Tuning a minibinder against a DMP19-like protein from Verrucomicrobiaceae

The chemical problem at this site was to cover a largely helical surface that mixes aromatic and aliphatic side chains with lysines, arginines and acids. Burying nonpolar surface is generally favorable, but any charge stripped of water along the way needs a new partner. The target was a DNA mimic protein DMP19 C-terminal domain-containing protein from Verrucomicrobiaceae, and the binder was an 86-residue minibinder with four helices. All structures and binding outcomes here were computed, and none was measured.

Target sequence: MAVRFYWFKAELNNGGLPQYFWNSSGAFTADQIADLAKIGCQTESEILCSAARKLFGSVTPPTDTTERRTQIQAFYGTHPFNDDDDQERLLQLDGKDDLRSETSHLQDNQKAIAEALCAWFRSNSLFFTRLKDKP

Starting binder sequence: MKHKFTEEDELLFLLAAKLGEKTDDEEAKELNDGVGELIAKVMLQGDNLEDIAELLDIYQRVVAGEDDEKAEDEAYEVYKRVEARA

In the starting model, binder helix 1 lay against target V3, R4, Y6, W7 and F28. Helix 2 reached from target F127 and F128 across to C118 and K9, helix 3 touched target V3 and Y6, and helix 4 met the target's C-terminal end. Each mutant was made from the best design at that point, called the parent, and every change refers to the binder.

Mutant 1. One would expect G34A/I52V to bind more weakly than the parent. G34 in helix 2 had only grazed target S125 and F127, and alanine there made no lasting contact. In helix 3, valine still rested on target Y6, with one carbon fewer than isoleucine. Some packing appeared elsewhere, including binder E30 on target F127, but binder A17 lost its backbone hydrogen bond to target R4. Thinner coverage of the tyrosine or a small shift in the helices could explain the loss. The starting design remained the parent.

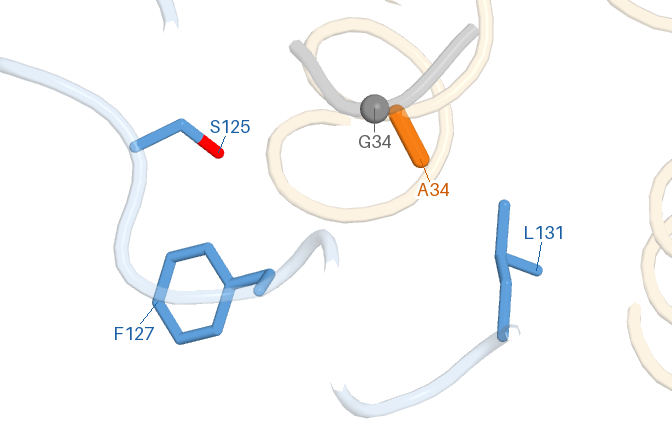
G34A is shown near target S125, F127 and L131, with the old side chain in gray, the new one in orange and target residues in blue. The close-ups each come from a single predicted structure, whose polar contacts are dashed; some don't hold up in repeat predictions, and the text doesn't count them.

Mutant 2. For E30V/M43R/I52A, the prediction was much looser binding. In the parent, M43 in helix 2 lay against target F5, Y6 and K9 and made a backbone hydrogen bond to that lysine. Binder I52 shared target Y6, while E30 formed a salt bridge with target R130. The mutant could not be placed reliably on the target. Putting a charge beside the aromatic rings while trimming their other partner may have been costly, but the changes were not separated, and none was kept.

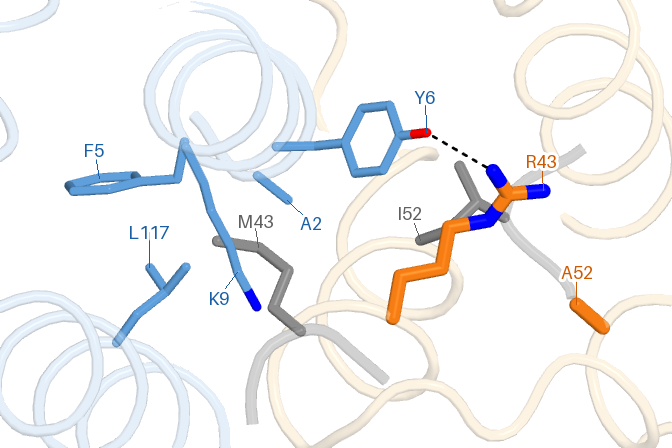
M43R and I52A are shown with target A2, F5, Y6, K9 and L117.

Mutant 3. M43H/E72L, set against the parent, was modelled as a far weaker binder. Histidine put a shorter, polar ring where methionine had met target F5, Y6 and K9. Leucine in helix 4 removed the acid that had paired with target R130 and K134. No dependable complex emerged, so either change, or the combination, could have been responsible.

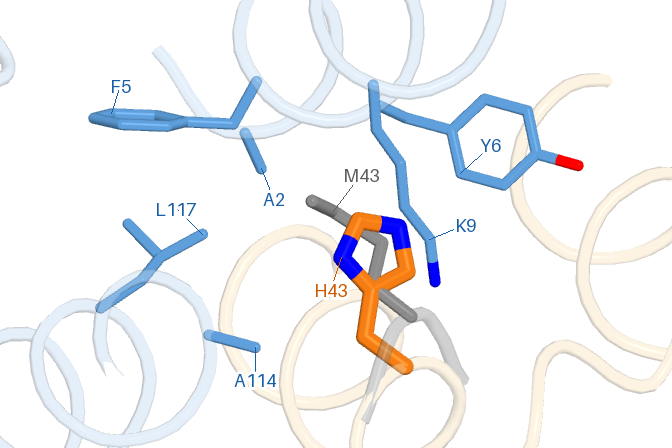
M43H is shown among target A2, F5, Y6, K9, A114 and L117.

Mutant 4. Carrying M43V/L56E, the binder was predicted to be much weaker than the parent. Valine has less reach than methionine and suits a helix less well. L56 in helix 3 had covered target V3, so glutamate brought a charge to a nonpolar contact. Both are plausible penalties, although the binding geometry was too uncertain to confirm either.

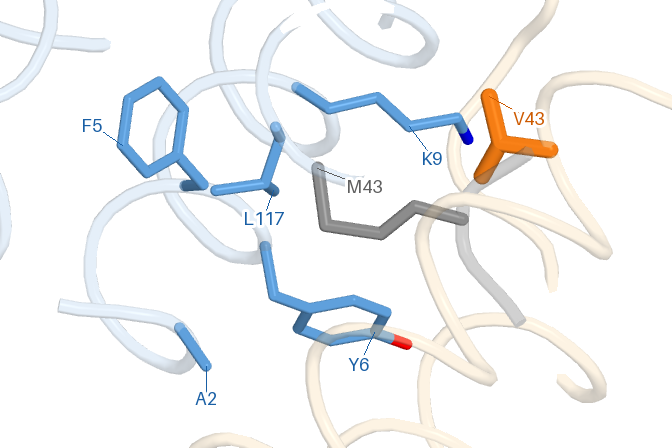
M43V is shown beside target A2, F5, Y6, K9 and L117.

Mutant 5. K2N/E27F/I39R made the binder far less sticky in the calculations. K2, in the N-terminal loop, had only brushed target N14 and D84. In helix 2, E27 had paired with target R130, and I39 had sat against target A2. With no trustworthy model of the mutant complex, I would suspect the lost salt bridge or the arginine at a nonpolar spot ahead of the loop change.

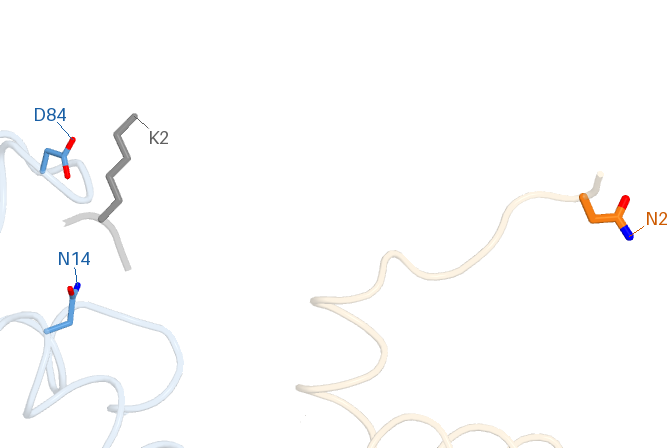
K2N is shown near target N14 and D84, with the mutant overlaid on the parent's pose.

Mutant 6. One would expect E21D/D33I/L44Y to bind far more weakly than the parent. E21 in helix 1 had formed a salt bridge with target R4, and D33 in helix 2 had skimmed target F121, N124 and S125. Further along that helix, L44 had nestled among target K111, A114, E115 and C118. Tyrosine may have been too bulky or polar for that spot, but the mutant gave no convincing bound structure in which to check.

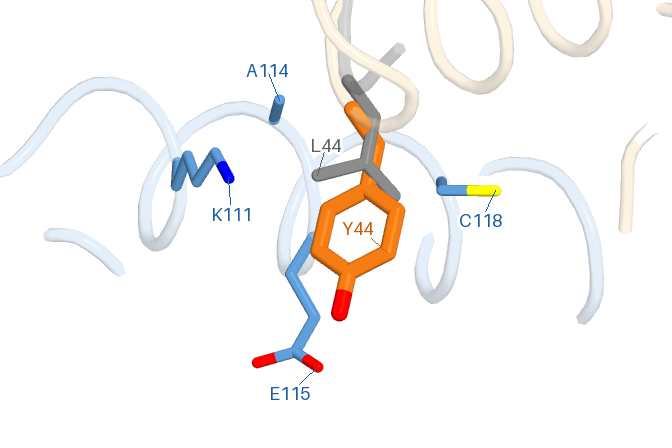
L44Y is shown with target K111, A114, E115 and C118.

Mutant 7. For K4R/E30Y/M43F, the computed binding was much looser. Loop residue K4 had no steady partner on the target. Tyrosine removed the charge that paired with target R130, and phenylalanine put a rigid ring where flexible methionine had fitted against target F5, Y6 and K9. Shape may matter there as well as hydrophobicity, though with three changes and no reliable complex that remained a guess.

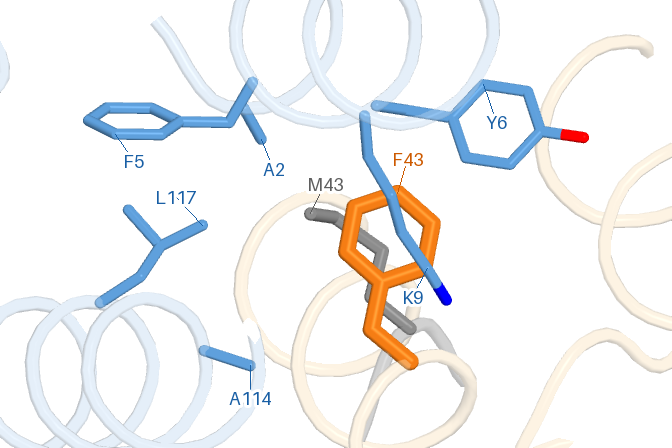
M43F is shown among target A2, F5, Y6, K9, A114 and L117.

Mutant 8. H3Y/A40N/L44E, compared with the parent, was a far weaker binder by prediction. Loop residue H3 had hydrogen-bonded to target E11. In helix 2, A40 had sat against target L117 and C118, one turn from L44 and its contacts around target A114. The mutant's position on the target was unresolved, but an amide and an acid would be expensive to bury on that patch, and the acid might also repel target E115.

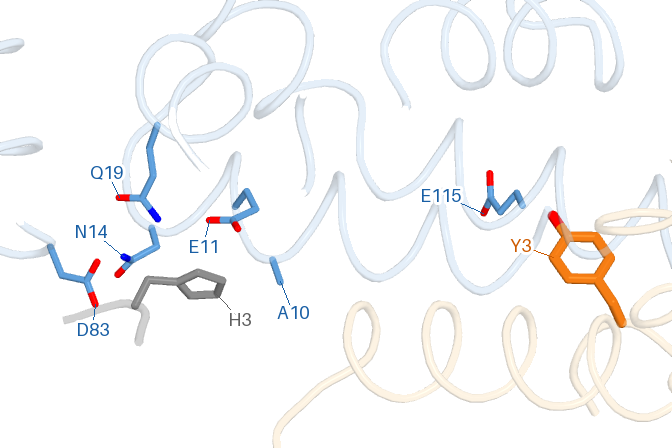
H3Y is shown with target A10, E11, N14, Q19, D83 and E115, with the mutant overlaid on the parent's pose.

Mutant 9. With A17L/I52V/Y79I, the binder was expected to be much weaker than the parent. A17 in helix 1 had fitted against target R4 and F28, where leucine might not find room. Y79 in helix 4 had covered target F128 and L131, and isoleucine offered less surface, as did valine at position 52 opposite target Y6. No credible complex was available to distinguish crowding from lost packing.

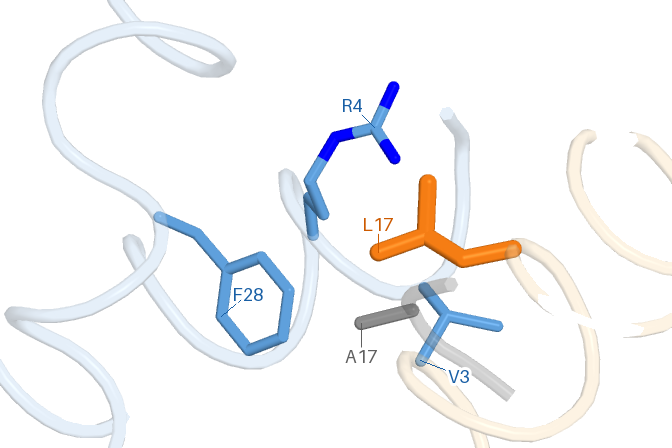
A17L is shown near target V3, R4 and F28, with the mutant overlaid on the parent's pose.

Mutant 10. L31A/E72D left the binder with far lower predicted affinity. L31 in helix 2 had leaned on target F127, and alanine removed most of that side chain. Aspartate kept the charge at position 72 but shortened its reach toward target R130 and K134. Lost nonpolar contact seemed the likelier cause, although the mutant settled into no clear binding arrangement.

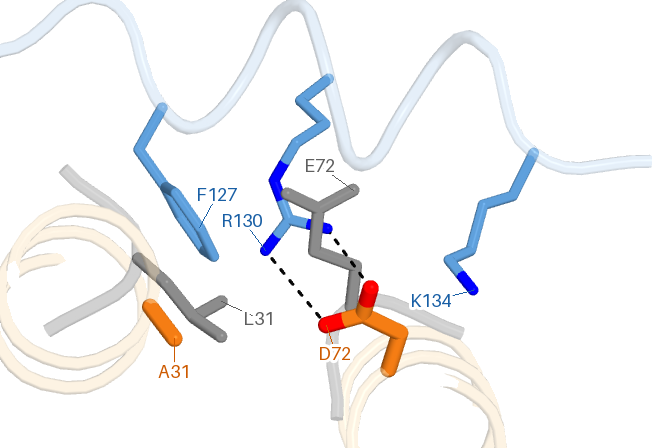
E72D and L31A are shown with target F127, R130 and K134.

Mutant 11. One would expect L38V/Y79E to bind more weakly than the parent. Both new side chains, in helices 2 and 4, still touched target F128, but position 79 lost target L131. Binder A40 gained contact with target F121. A smaller aliphatic residue and an acid probably covered this hydrophobic patch less well than leucine and tyrosine had. The starting design was still the parent.

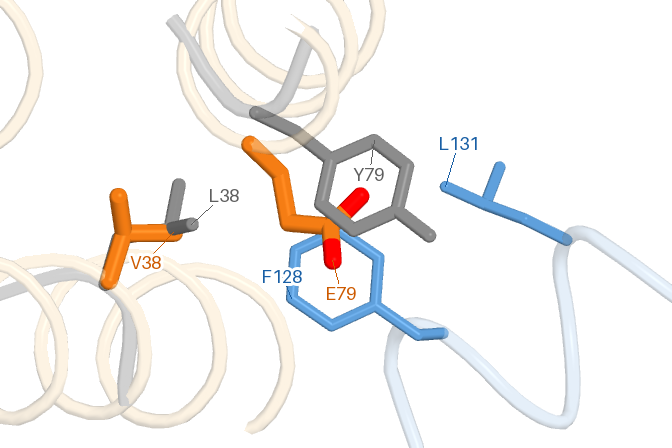
Y79E and L38V are shown beside target F128 and L131.

Mutant 12. For M1Q/E69A, the prediction was tighter binding. Binder M1 had made only glancing contact with target N14, and glutamine had no stable partner. Position 69 in helix 4 made no steady target contact before or after, although nearby Y76 gained packing against target K134. Alanine may have steadied the helix, but the contacts did not really explain the gain. Both changes went into the new parent.

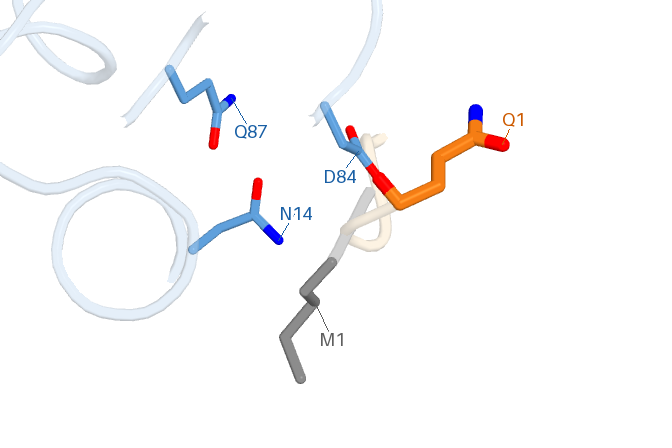
M1Q is shown near target N14, D84 and Q87.

Mutant 13. F13Y/E21D, set against that parent, was modelled as a roughly equivalent binder. In helix 1, tyrosine lay on target Y6 and W7 as phenylalanine had. Aspartate kept the salt bridge with target R4 and added a hydrogen bond to the backbone of target M1. These conservative changes apparently preserved the chemistry that mattered, and the parent stayed as it was.

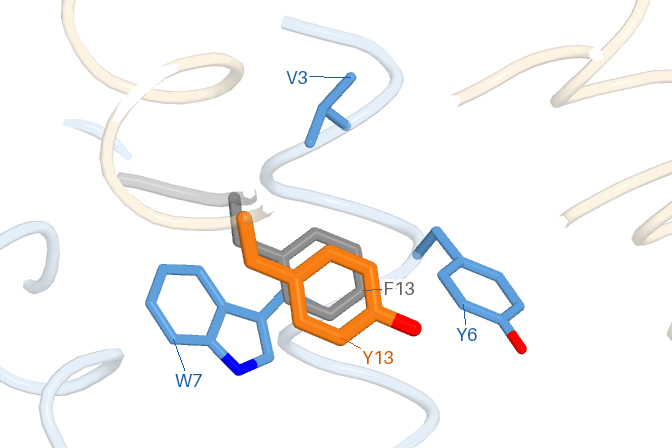
F13Y is shown with target V3, Y6 and W7.

Mutant 14. Carrying K2T/F13Y/M43H, the binder was predicted to be stronger than the parent. Threonine gave up faint contacts with target N14 and Q87, and Y13 kept target W7 but left Y6. H43 touched target K9 and A114, losing methionine's aromatic contacts and backbone hydrogen bond. Elsewhere, binder F5 moved from target A10 and E11 onto Y6, and binder H3 lost a hydrogen bond to target N14. Binder E10 gained packing on target W7 and a hydrogen bond to the backbone of target S25. This resettling near the binder's N-terminus may have supplied the gain, but no single change could be credited. Histidine was evidently tolerable here, which cast more suspicion on E72L in mutant 3. All three changes were carried forward.

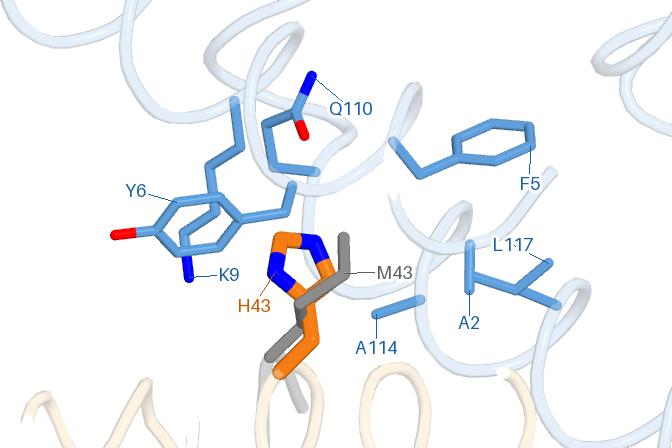
M43H is shown among target A2, F5, Y6, K9, Q110, A114 and L117.

Mutant 15. Y13M/G36M/E72K rendered the binder far less sticky in the calculations. Position 13 lost the ring that had met target W7. G36 in helix 2 had lain just within reach of target A2 and F121, perhaps with no space for methionine. Lysine at position 72 reversed the charge that had paired with target K134. Any of these could have hurt, and no reliable complex was obtained. The parent was retained.

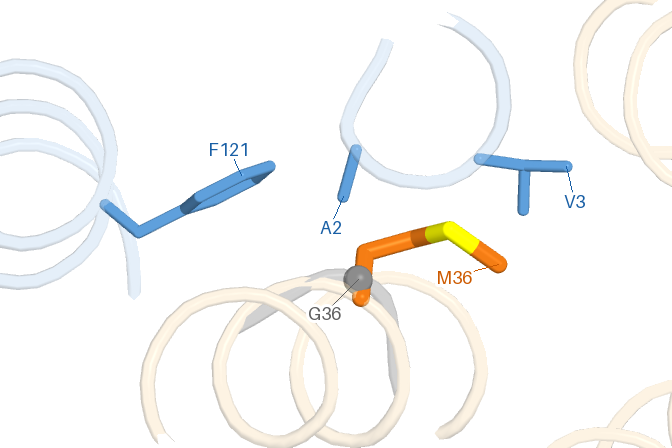
G36M is shown near target A2, V3 and F121.

Mutant 16. One would expect E30V/H43M to bind more tightly than the parent. V30 traded the salt bridge with target R130 for nonpolar contact with target F127. Methionine recovered target F5 and Y6 and the backbone hydrogen bond to target K9. Binder D47 shifted its packing from target Y6 to K9, and binder E72 lost its salt bridge to target K134. Better coverage of the aromatic rings plausibly outweighed the lost ion pairs, though neither change was tested alone. The result also suggested that E30V had not been the main trouble in mutant 2. Both changes were kept.

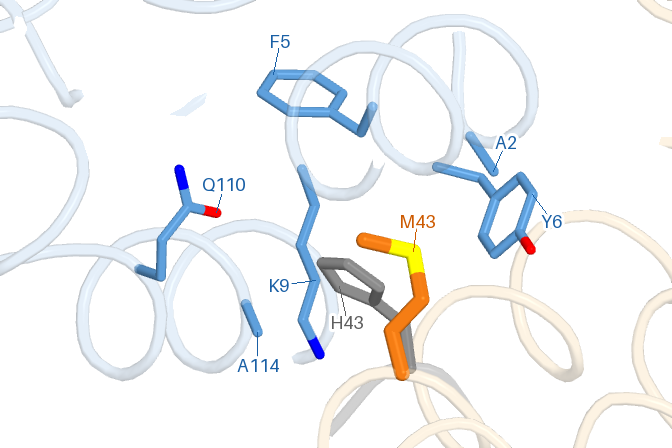
H43M is shown among target A2, F5, Y6, K9, Q110 and A114.

The best design overall was mutant 16, which carried M1Q/K2T/F13Y/E30V/E69A relative to the start, with methionine back at position 43. It was predicted to bind far better than the starting design, and its interface was modelled with confidence.

Final binder sequence: QTHKFTEEDELLYLLAAKLGEKTDDEEAKVLNDGVGELIAKVMLQGDNLEDIAELLDIYQRVVAGEDDAKAEDEAYEVYKRVEARA

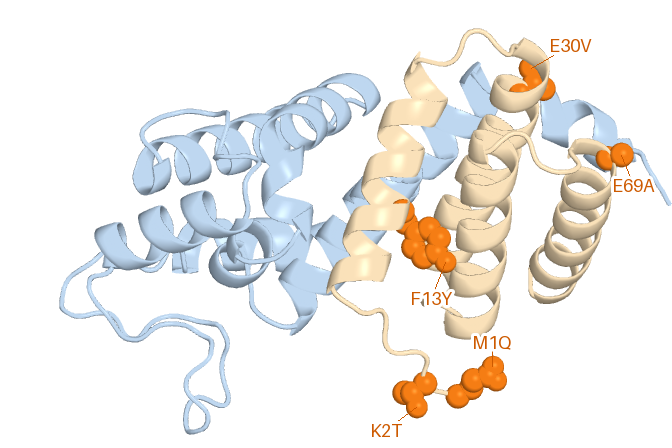
The whole final complex is shown with the target in pale blue, the binder in pale orange and the side chains that differ from the start as orange spheres.

For this target, the predictions favored a closely fitted nonpolar face on binder helix 2. That meant I39 on target A2, a small A40 against target L117, C118 and F121, and L44 by target A114 and C118. Methionine at position 43 reached target F5, Y6 and K9, although histidine was tolerated in one background. Target F127, F128 and L131 were best served by the aliphatic and aromatic side chains of binder V30, L31, L38, Y76 and Y79. On the other side, binder F5, L14, A17, I52 and L56 covered target V3, Y6, W7 and F28. Polar contacts completed the final model, with binder E21 pairing with target R4, binder D47 with target K9 and binder K18 with target D31, while binder E7 and E10 hydrogen-bonded around target S24 and S25.

The predictions disfavored mutants that put charges at binder positions 39, 44, 56 or 79, enlarged the small residues at 17, 34, 36 or 40, or trimmed those at 31, 38 or 52. Every mutant that replaced E72, or put arginine, valine or phenylalanine at 43, also fared badly. Because the changes always came in groups, these are warnings about combinations, and each position would need its own test.